The target, a RimJ/RimL family protein N-acetyltransferase from Streptomycetaceae: MAVRFPASVTIDGRYARLVPLSPLHVPALFAAARADEGMWRWLSTTPPGSPGEMASLVEQRLAQAAAGESVVFAVVPHTTERPSGWAAYIDISVVDERVDIGWSWLDPALWGSPVHLETHFMLVYYAFEDLGFGRVQWRLDDLDVATQDAVSRIGGIREGVLRRHCRRIDGSWRDTVYYSLVATEWPAVRERWMAGWILE

The starting minibinder, 84 residues long: MAEKIIFLFPGDPNGTIEYDKDDEHPVDQAVEIAKRAIDEFGIDSAKRAVGLIADLKEALQLNLTDEEFKEVADEIYEEYKKNQ

Here is the predicted structure of the unmutated complex.
Amino acid sequence: MAVRFPASVTIDGRYARLVPLSPLHVPALFAAARADEGMWRWLSTTPPGSPGEMASLVEQRLAQAAAGESVVFAVVPHTTERPSGWAAYIDISVVDERVDIGWSWLDPALWGSPVHLETHFMLVYYAFEDLGFGRVQWRLDDLDVATQDAVSRIGGIREGVLRRHCRRIDGSWRDTVYYSLVATEWPAVRERWMAGWILE
Amino acid sequence: MAEKIIFLFPGDPNGTIEYDKDDEHPVDQAVEIAKRAIDEFGIDSAKRAVGLIADLKEALQLNLTDEEFKEVADEIYEEYKKNQ
Repeated sequence: MAVRFPASVTIDGRYARLVPLSPLHVPALFAAARADEGMWRWLSTTPPGSPGEMASLVEQRLAQAAAGESVVFAVVPHTTERPSGWAAYIDISVVDERVDIGWSWLDPALWGSPVHLETHFMLVYYAFEDLGFGRVQWRLDDLDVATQDAVSRIGGIREGVLRRHCRRIDGSWRDTVYYSLVATEWPAVRERWMAGWILE
Repeated sequence: MAEKIIFLFPGDPNGTIEYDKDDEHPVDQAVEIAKRAIDEFGIDSAKRAVGLIADLKEALQLNLTDEEFKEVADEIYEEYKKNQ
């Protein structure tokens, strides 16, 4: 089946829902972002200091999506029904049948939670089951241990580290860790995850 | 082709609901999506179903006042109670 470019769809899981990012999400996203400004250390922007700065960041993400560069989802935990972060498909290559999951952040209260894991699992699911991709990958800051652990727990395989890969926004040097899953591994990963989620 | 919502649950079945973002009656469509989610895929709380409607508000360009949204939420809660 031919690989398809991702559409902005809603994906409803057991612990969270992924919805297309919207300007209506700004108040909740700003509140989540204030929980720990340190989490922005490995993101490409400084922490938004106001709802207006969050609105500008959301507008930037939406403009990149409108340009066909990415597809961005807000993460809505079922326990609160409030947008609490986002994740995206980026560096989308239909020709190479490969996609990155990136730009992810969540309210730190959710790190390592079922919401965190399911966010990444839902994007992996959509990429393999609906879109026909052959490879899903993550390029994670080595300091983002929570996301590395989440990706590892959903079955992502650590491939290596790009040492001194780029500068962080604060000027420090970032090591970038690669994780991936490939289409031939996906049926076993899906089966394990679907069976394991019986135990909330 | 229509837009879709992908429902993932542990085990079988997983499901998809398709919708037309340009439907002439978008509020009725949103309500039917939530009811189908309860009926077909076993959404395990009315709050989750109402949350789905709130998130679809942007995607379907719904112009609901707070009062109209409450009426929609009440209808969904009644559907949830009926399926208990």

The binder's first strand pairs with the backbone of target T10 and D12, and the following loop sets L8 against target F121, M122 and Y125. The binder's second helix meets target D12, R17, V19, S22 and H78.

All structures and outcomes here come from computation, not experiment. Each candidate is built on and compared with the baseline, the best design so far.

## Candidate 1

Q: Would you expect I5Q to loosen this binder's hold on the target?

A: Yes, the predicted hold loosens. Binder I5, in the first strand, rests against target T10, while the variant cannot be placed reliably. Polar glutamine may be a poorer partner for threonine's methyl group.

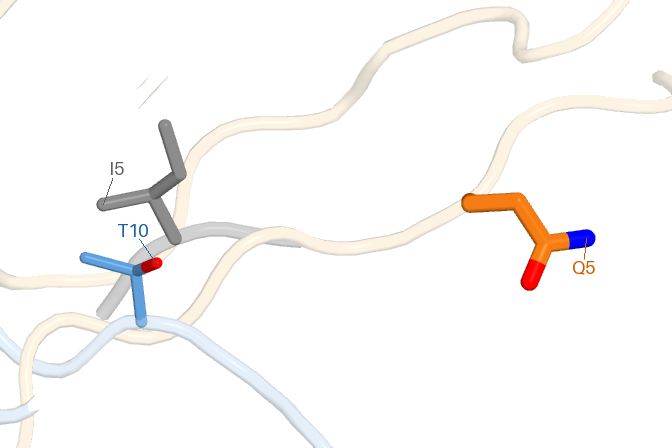
I5Q overlaid on the baseline pose near target T10, with the old side chain gray, the new one orange and target residues blue. In every panel, a dashed line is a polar contact in that particular model; the text goes by what most predictions agree on, which may be fewer bonds.

## Candidate 2

Q: Is I5V+R48Y bad news for binding?

A: Yes, modelled binding suffers, and the pose is uncertain. Valine shortens the side chain touching target T10. Binder R48, in the second helix, hydrogen-bonds to target G13 and H78 and forms a salt bridge with target D12 that tyrosine cannot make. Either swap could be responsible.

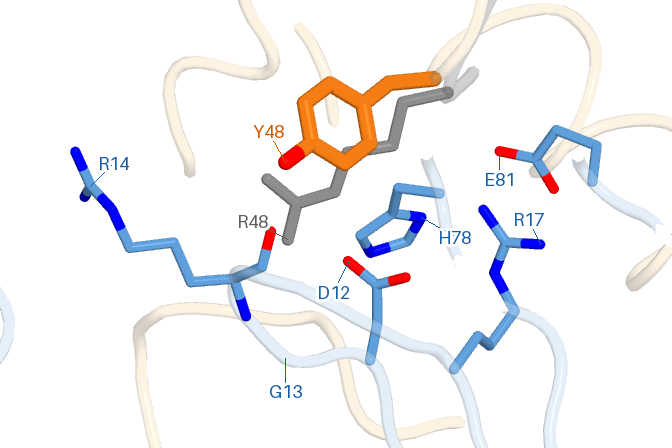
R48Y overlaid on the baseline pose, with target D12, G13, R17 and H78.

## Candidate 3

Q: Should P10L+L52S go into affinity maturation?

A: No; it seems to undermine predicted binding. Binder loop residue P10 lies against target R14, and helical L52 against target R17. No dependable pose emerges, so a floppier loop and lost nonpolar contact both remain possible causes.

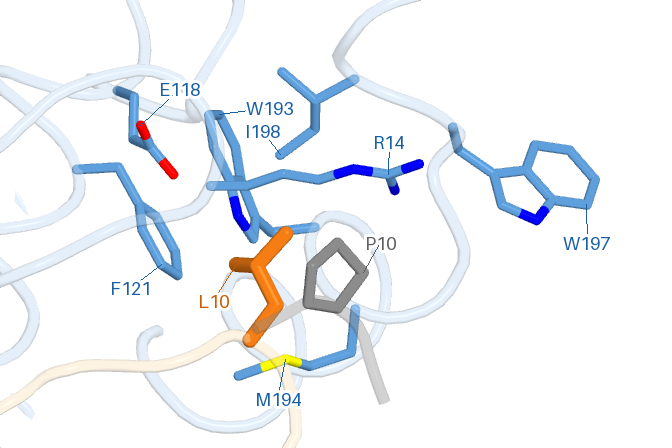
P10L with target R14, F121, M194 and W197.

## Candidate 4

Q: Would you expect I5N to weaken the binder's grip?

A: Yes, the computed grip weakens, with no clear placement. Asparagine echoes glutamine, suggesting that the strand position beside target T10 prefers a nonpolar, strand-favoring residue.

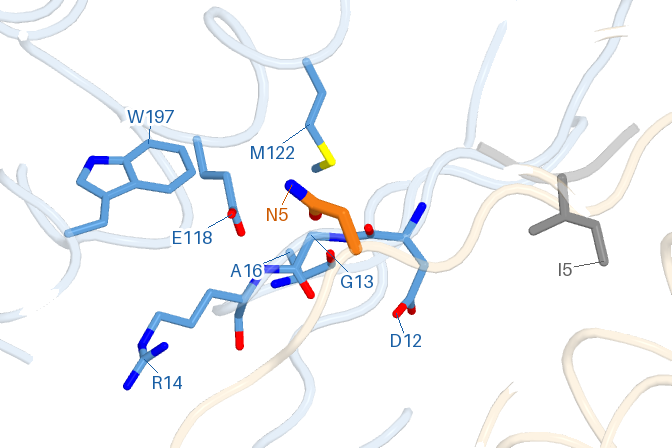
I5N overlaid on the baseline pose, with target D12, G13 and R14.

## Candidate 5

Q: Does G51A spell trouble for binding?

A: Yes, binding is predicted to suffer. Binder G51, in the second helix, only grazes target R17 and E81. Even a methyl group may crowd this close approach, though the variant's pose is too uncertain to tell.

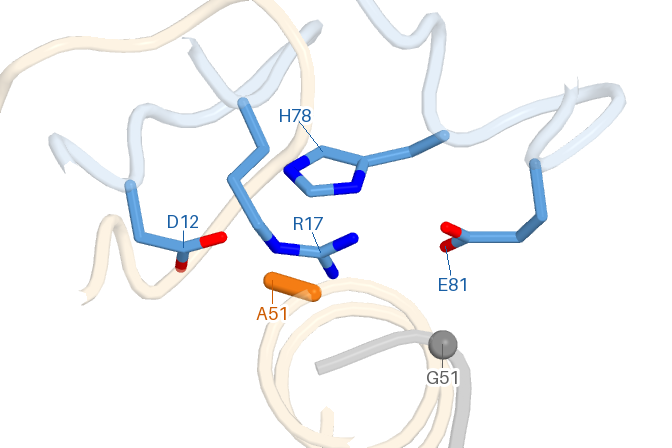
G51A overlaid on the baseline pose, with target D12, R17, H78 and E81.

## Candidate 6

Q: Is I5Y+L52D worth carrying forward?

A: No; modelled binding falls, and the fit is unresolved. Tyrosine adds bulk beside target T10, while aspartate removes the leucine lying along target R17. A charge complementary to arginine does not rescue the pair, whose effects cannot be separated.

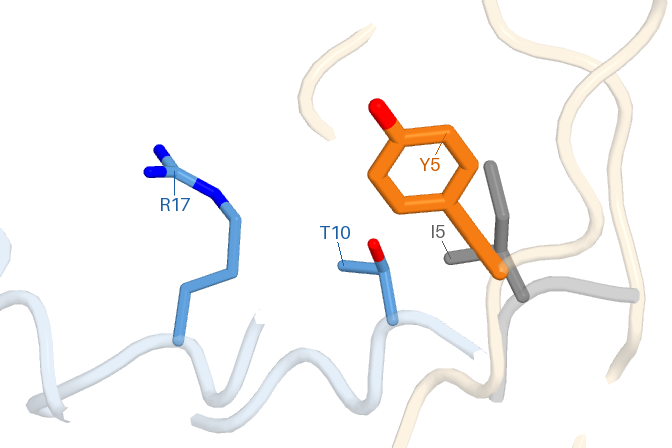
I5Y with target T10 and R17.

## Candidate 7

Q: Would you expect P10V to loosen the hold?

A: Yes, it loosens in the prediction, leaving no trustworthy pose. Valine is nonpolar too, so proline's constraint on the binder loop beside target R14 may be what matters.

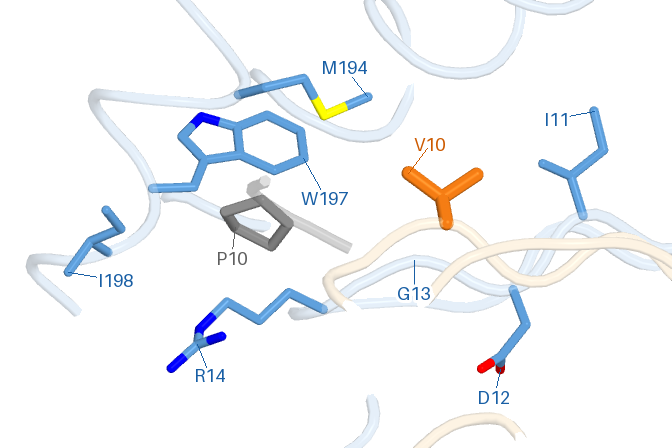
P10V overlaid on the baseline pose, with target R14, M194 and W197.

## Candidate 8

Q: Is G51D+L52Y bad news for binding?

A: Yes, computed binding suffers. Both swaps enlarge the binder's helix face at target R17, which G51 skims and L52 leans on. Crowding is plausible, but the new contacts cannot be established.

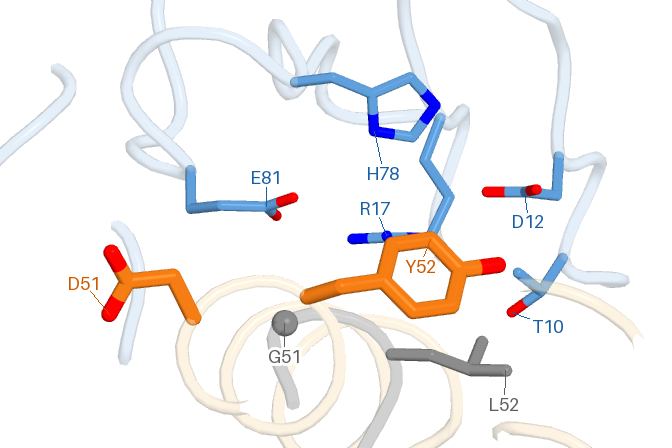
G51D+L52Y overlaid on the baseline pose, with target T10, D12, R17, H78 and E81.

## Candidate 9

Q: Should F7L+F9Y enter affinity maturation?

A: No; it is expected to undermine binding. Binder strand residue F7 covers target D12, and loop residue F9 brushes target D12 and M194. One loses its ring and the other gains a hydroxyl, but without a reliable pose the cause stays open.

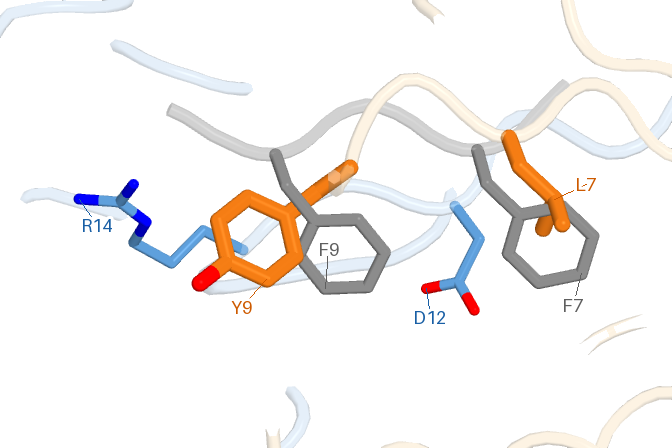
F7L+F9Y with target D12 and R14.

## Candidate 10

Q: Would you expect I6T+F9D to slacken the grip?

A: Yes, the predicted grip slackens and the placement becomes doubtful. Binder I6 makes backbone hydrogen bonds with target T10 and D12 and nestles against target I11 and Y126. Threonine may be too polar there, or aspartate at binder position 9 may repel target D12.

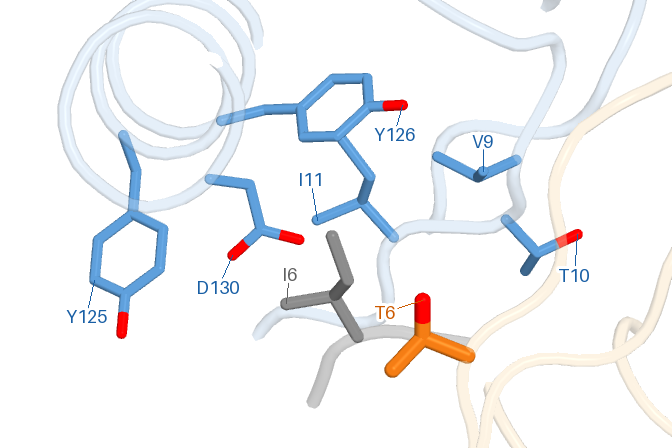
I6T overlaid on the baseline pose, with target T10, I11, Y125 and Y126.

## Candidate 11

Q: Does E58K hurt binding?

A: Yes, modelled binding drops. Binder E58, in the second helix, hydrogen-bonds to target S22 and touches target L24. Lysine cannot accept a side-chain hydrogen bond, but with no settled pose the explanation is unclear.

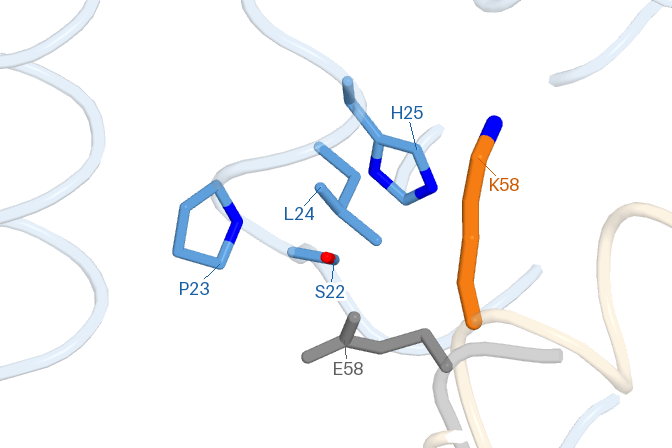
E58K with target S22, P23, L24 and H25.

## Candidate 12

Q: Does P10F belong in affinity maturation?

A: No; computed binding declines, with no convincing arrangement. Like leucine and valine, phenylalanine frees the binder backbone beside target R14, again suggesting that loop shape outweighs added nonpolar surface.

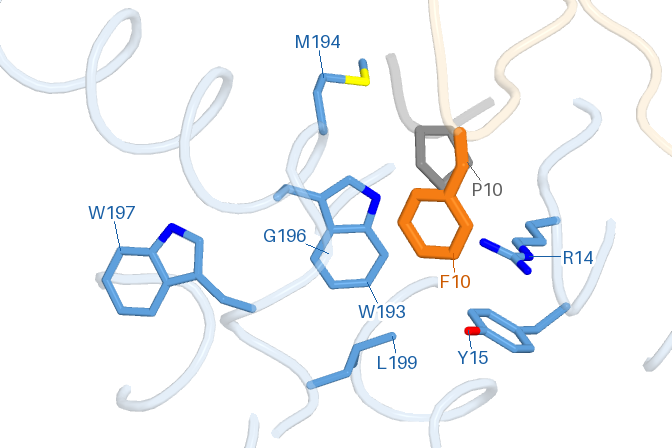
P10F with target R14, Y15, W193 and W197.

## Candidate 13

Q: Would you expect F7L+N14I to loosen the hold?

A: Yes, the predicted hold loosens, and the pose is unreliable. The binder gives up both its ring over target D12 and the loop amide that hydrogen-bonds to target Y125. Either loss may matter, since neither swap appears alone.

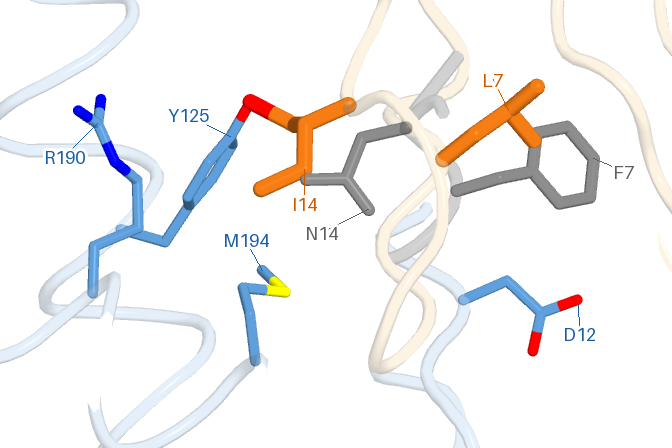
F7L+N14I with target D12, Y125, R190 and M194.

## Candidate 14

Q: Is A54K bad news for binding?

A: No, good news: predicted binding rises, and A54K joins the baseline. Binder A54, in the second helix, has no lasting target contact, whereas lysine just reaches target E81. Their opposite charges probably help. Binder I6 also gains contact with target Y125.

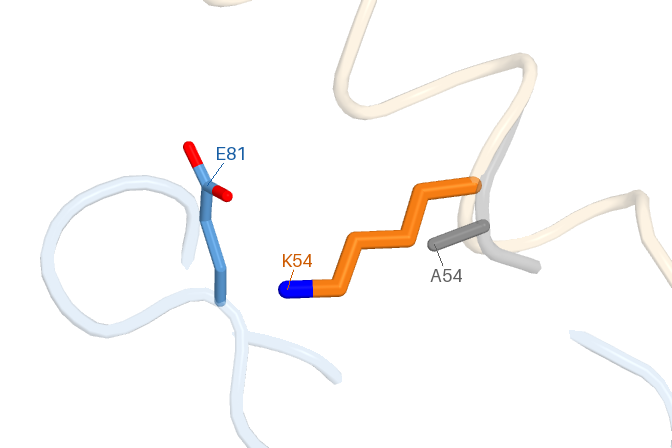
A54K with target E81.

## Candidate 15

Q: Should D28E+E58P go into affinity maturation?

A: Yes; it greatly boosts predicted binding, and both swaps join the baseline. Binder position 28, in the first helix, makes no consistent target contact before or after. At position 58, proline hydrogen-bonds to target S22 through its backbone and gives up glutamate's contact with target L24.

Binder K54 now forms a salt bridge with target E81, binder L60 meets target S22, and binder A59 replaces D55 against target V19. Proline may reshape the helix end for a closer fit, but its contribution cannot be separated from that of D28E.

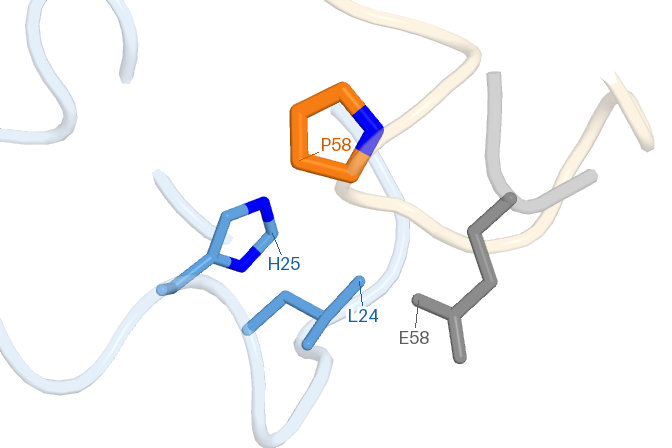
E58P with target L24 and H25, the previous binder overlaid on the new pose.

## Candidate 16

Q: Would you expect I5Y+F9R to weaken the grip?

A: Yes, the modelled grip weakens sharply, and no credible pose remains. In this baseline, binder I5 touches target T10 and binder F9 lies against target R14. Arginine could repel R14, and tyrosine may fit poorly beside T10.

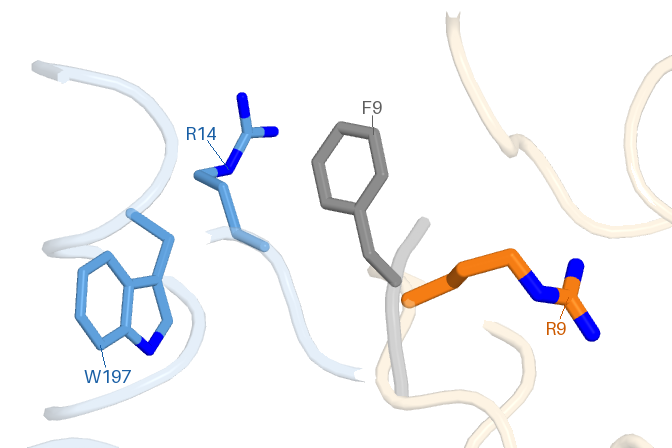
F9R with target R14 and W197.

## Candidate 17

Q: Does I43V spell trouble for binding?

A: Yes, predicted binding suffers badly. Either residue at this binder loop position only grazes target D12. Elsewhere, binder P13 loses its packing against target Y125, as does binder L60 against target S22. A subtle shift in the fold is possible, but the local contacts do not explain so large an effect.

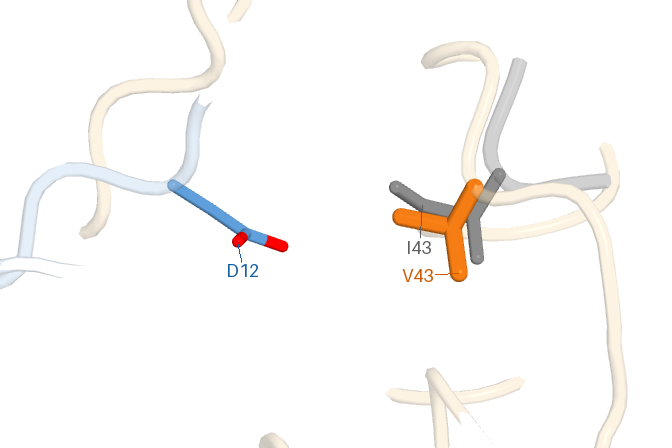
I43V with target D12.

## The best design

D28E+A54K+E58P ranks highest, far above the start in predicted binding: MAEKIIFLFPGDPNGTIEYDKDDEHPVEQAVEIAKRAIDEFGIDSAKRAVGLIKDLKPALQLNLTDEEFKEVADEIYEEYKKNQ

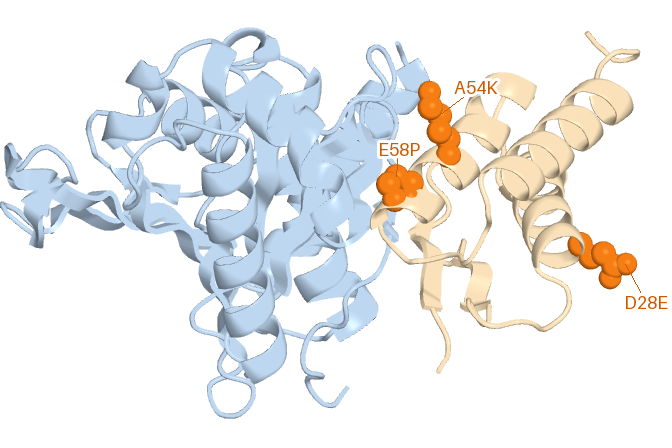
The final complex, with the target pale blue, the binder pale orange and the side chains of D28E+A54K+E58P as orange spheres.

## What this target wants

The predictions favor a binder strand paired with the backbone of target T10 and D12, with nonpolar side chains along it and into the loop. Binder I5 meets target T10, I6 meets target I11 and Y126, and L8 meets target F121, M122 and Y125. The best design also keeps aromatic F7 and F9, a rigid P10, and K4 opposite target D130.

Along the second helix, they favor complementary charges: binder R48, K54 and D55 opposite target D12, E81 and R17, respectively. Tiny G51 and nonpolar L52 fit beside target R17, and binder P58, tested only alongside E28, sits at target S22.

They argue against polar residues at binder position 5, replacing P10, enlarging G51, lysine at 58 and trimming I43. Swaps at binder positions 6, 7, 9, 14, 48 and 52 are tested only in pairs, so the case against each is less certain.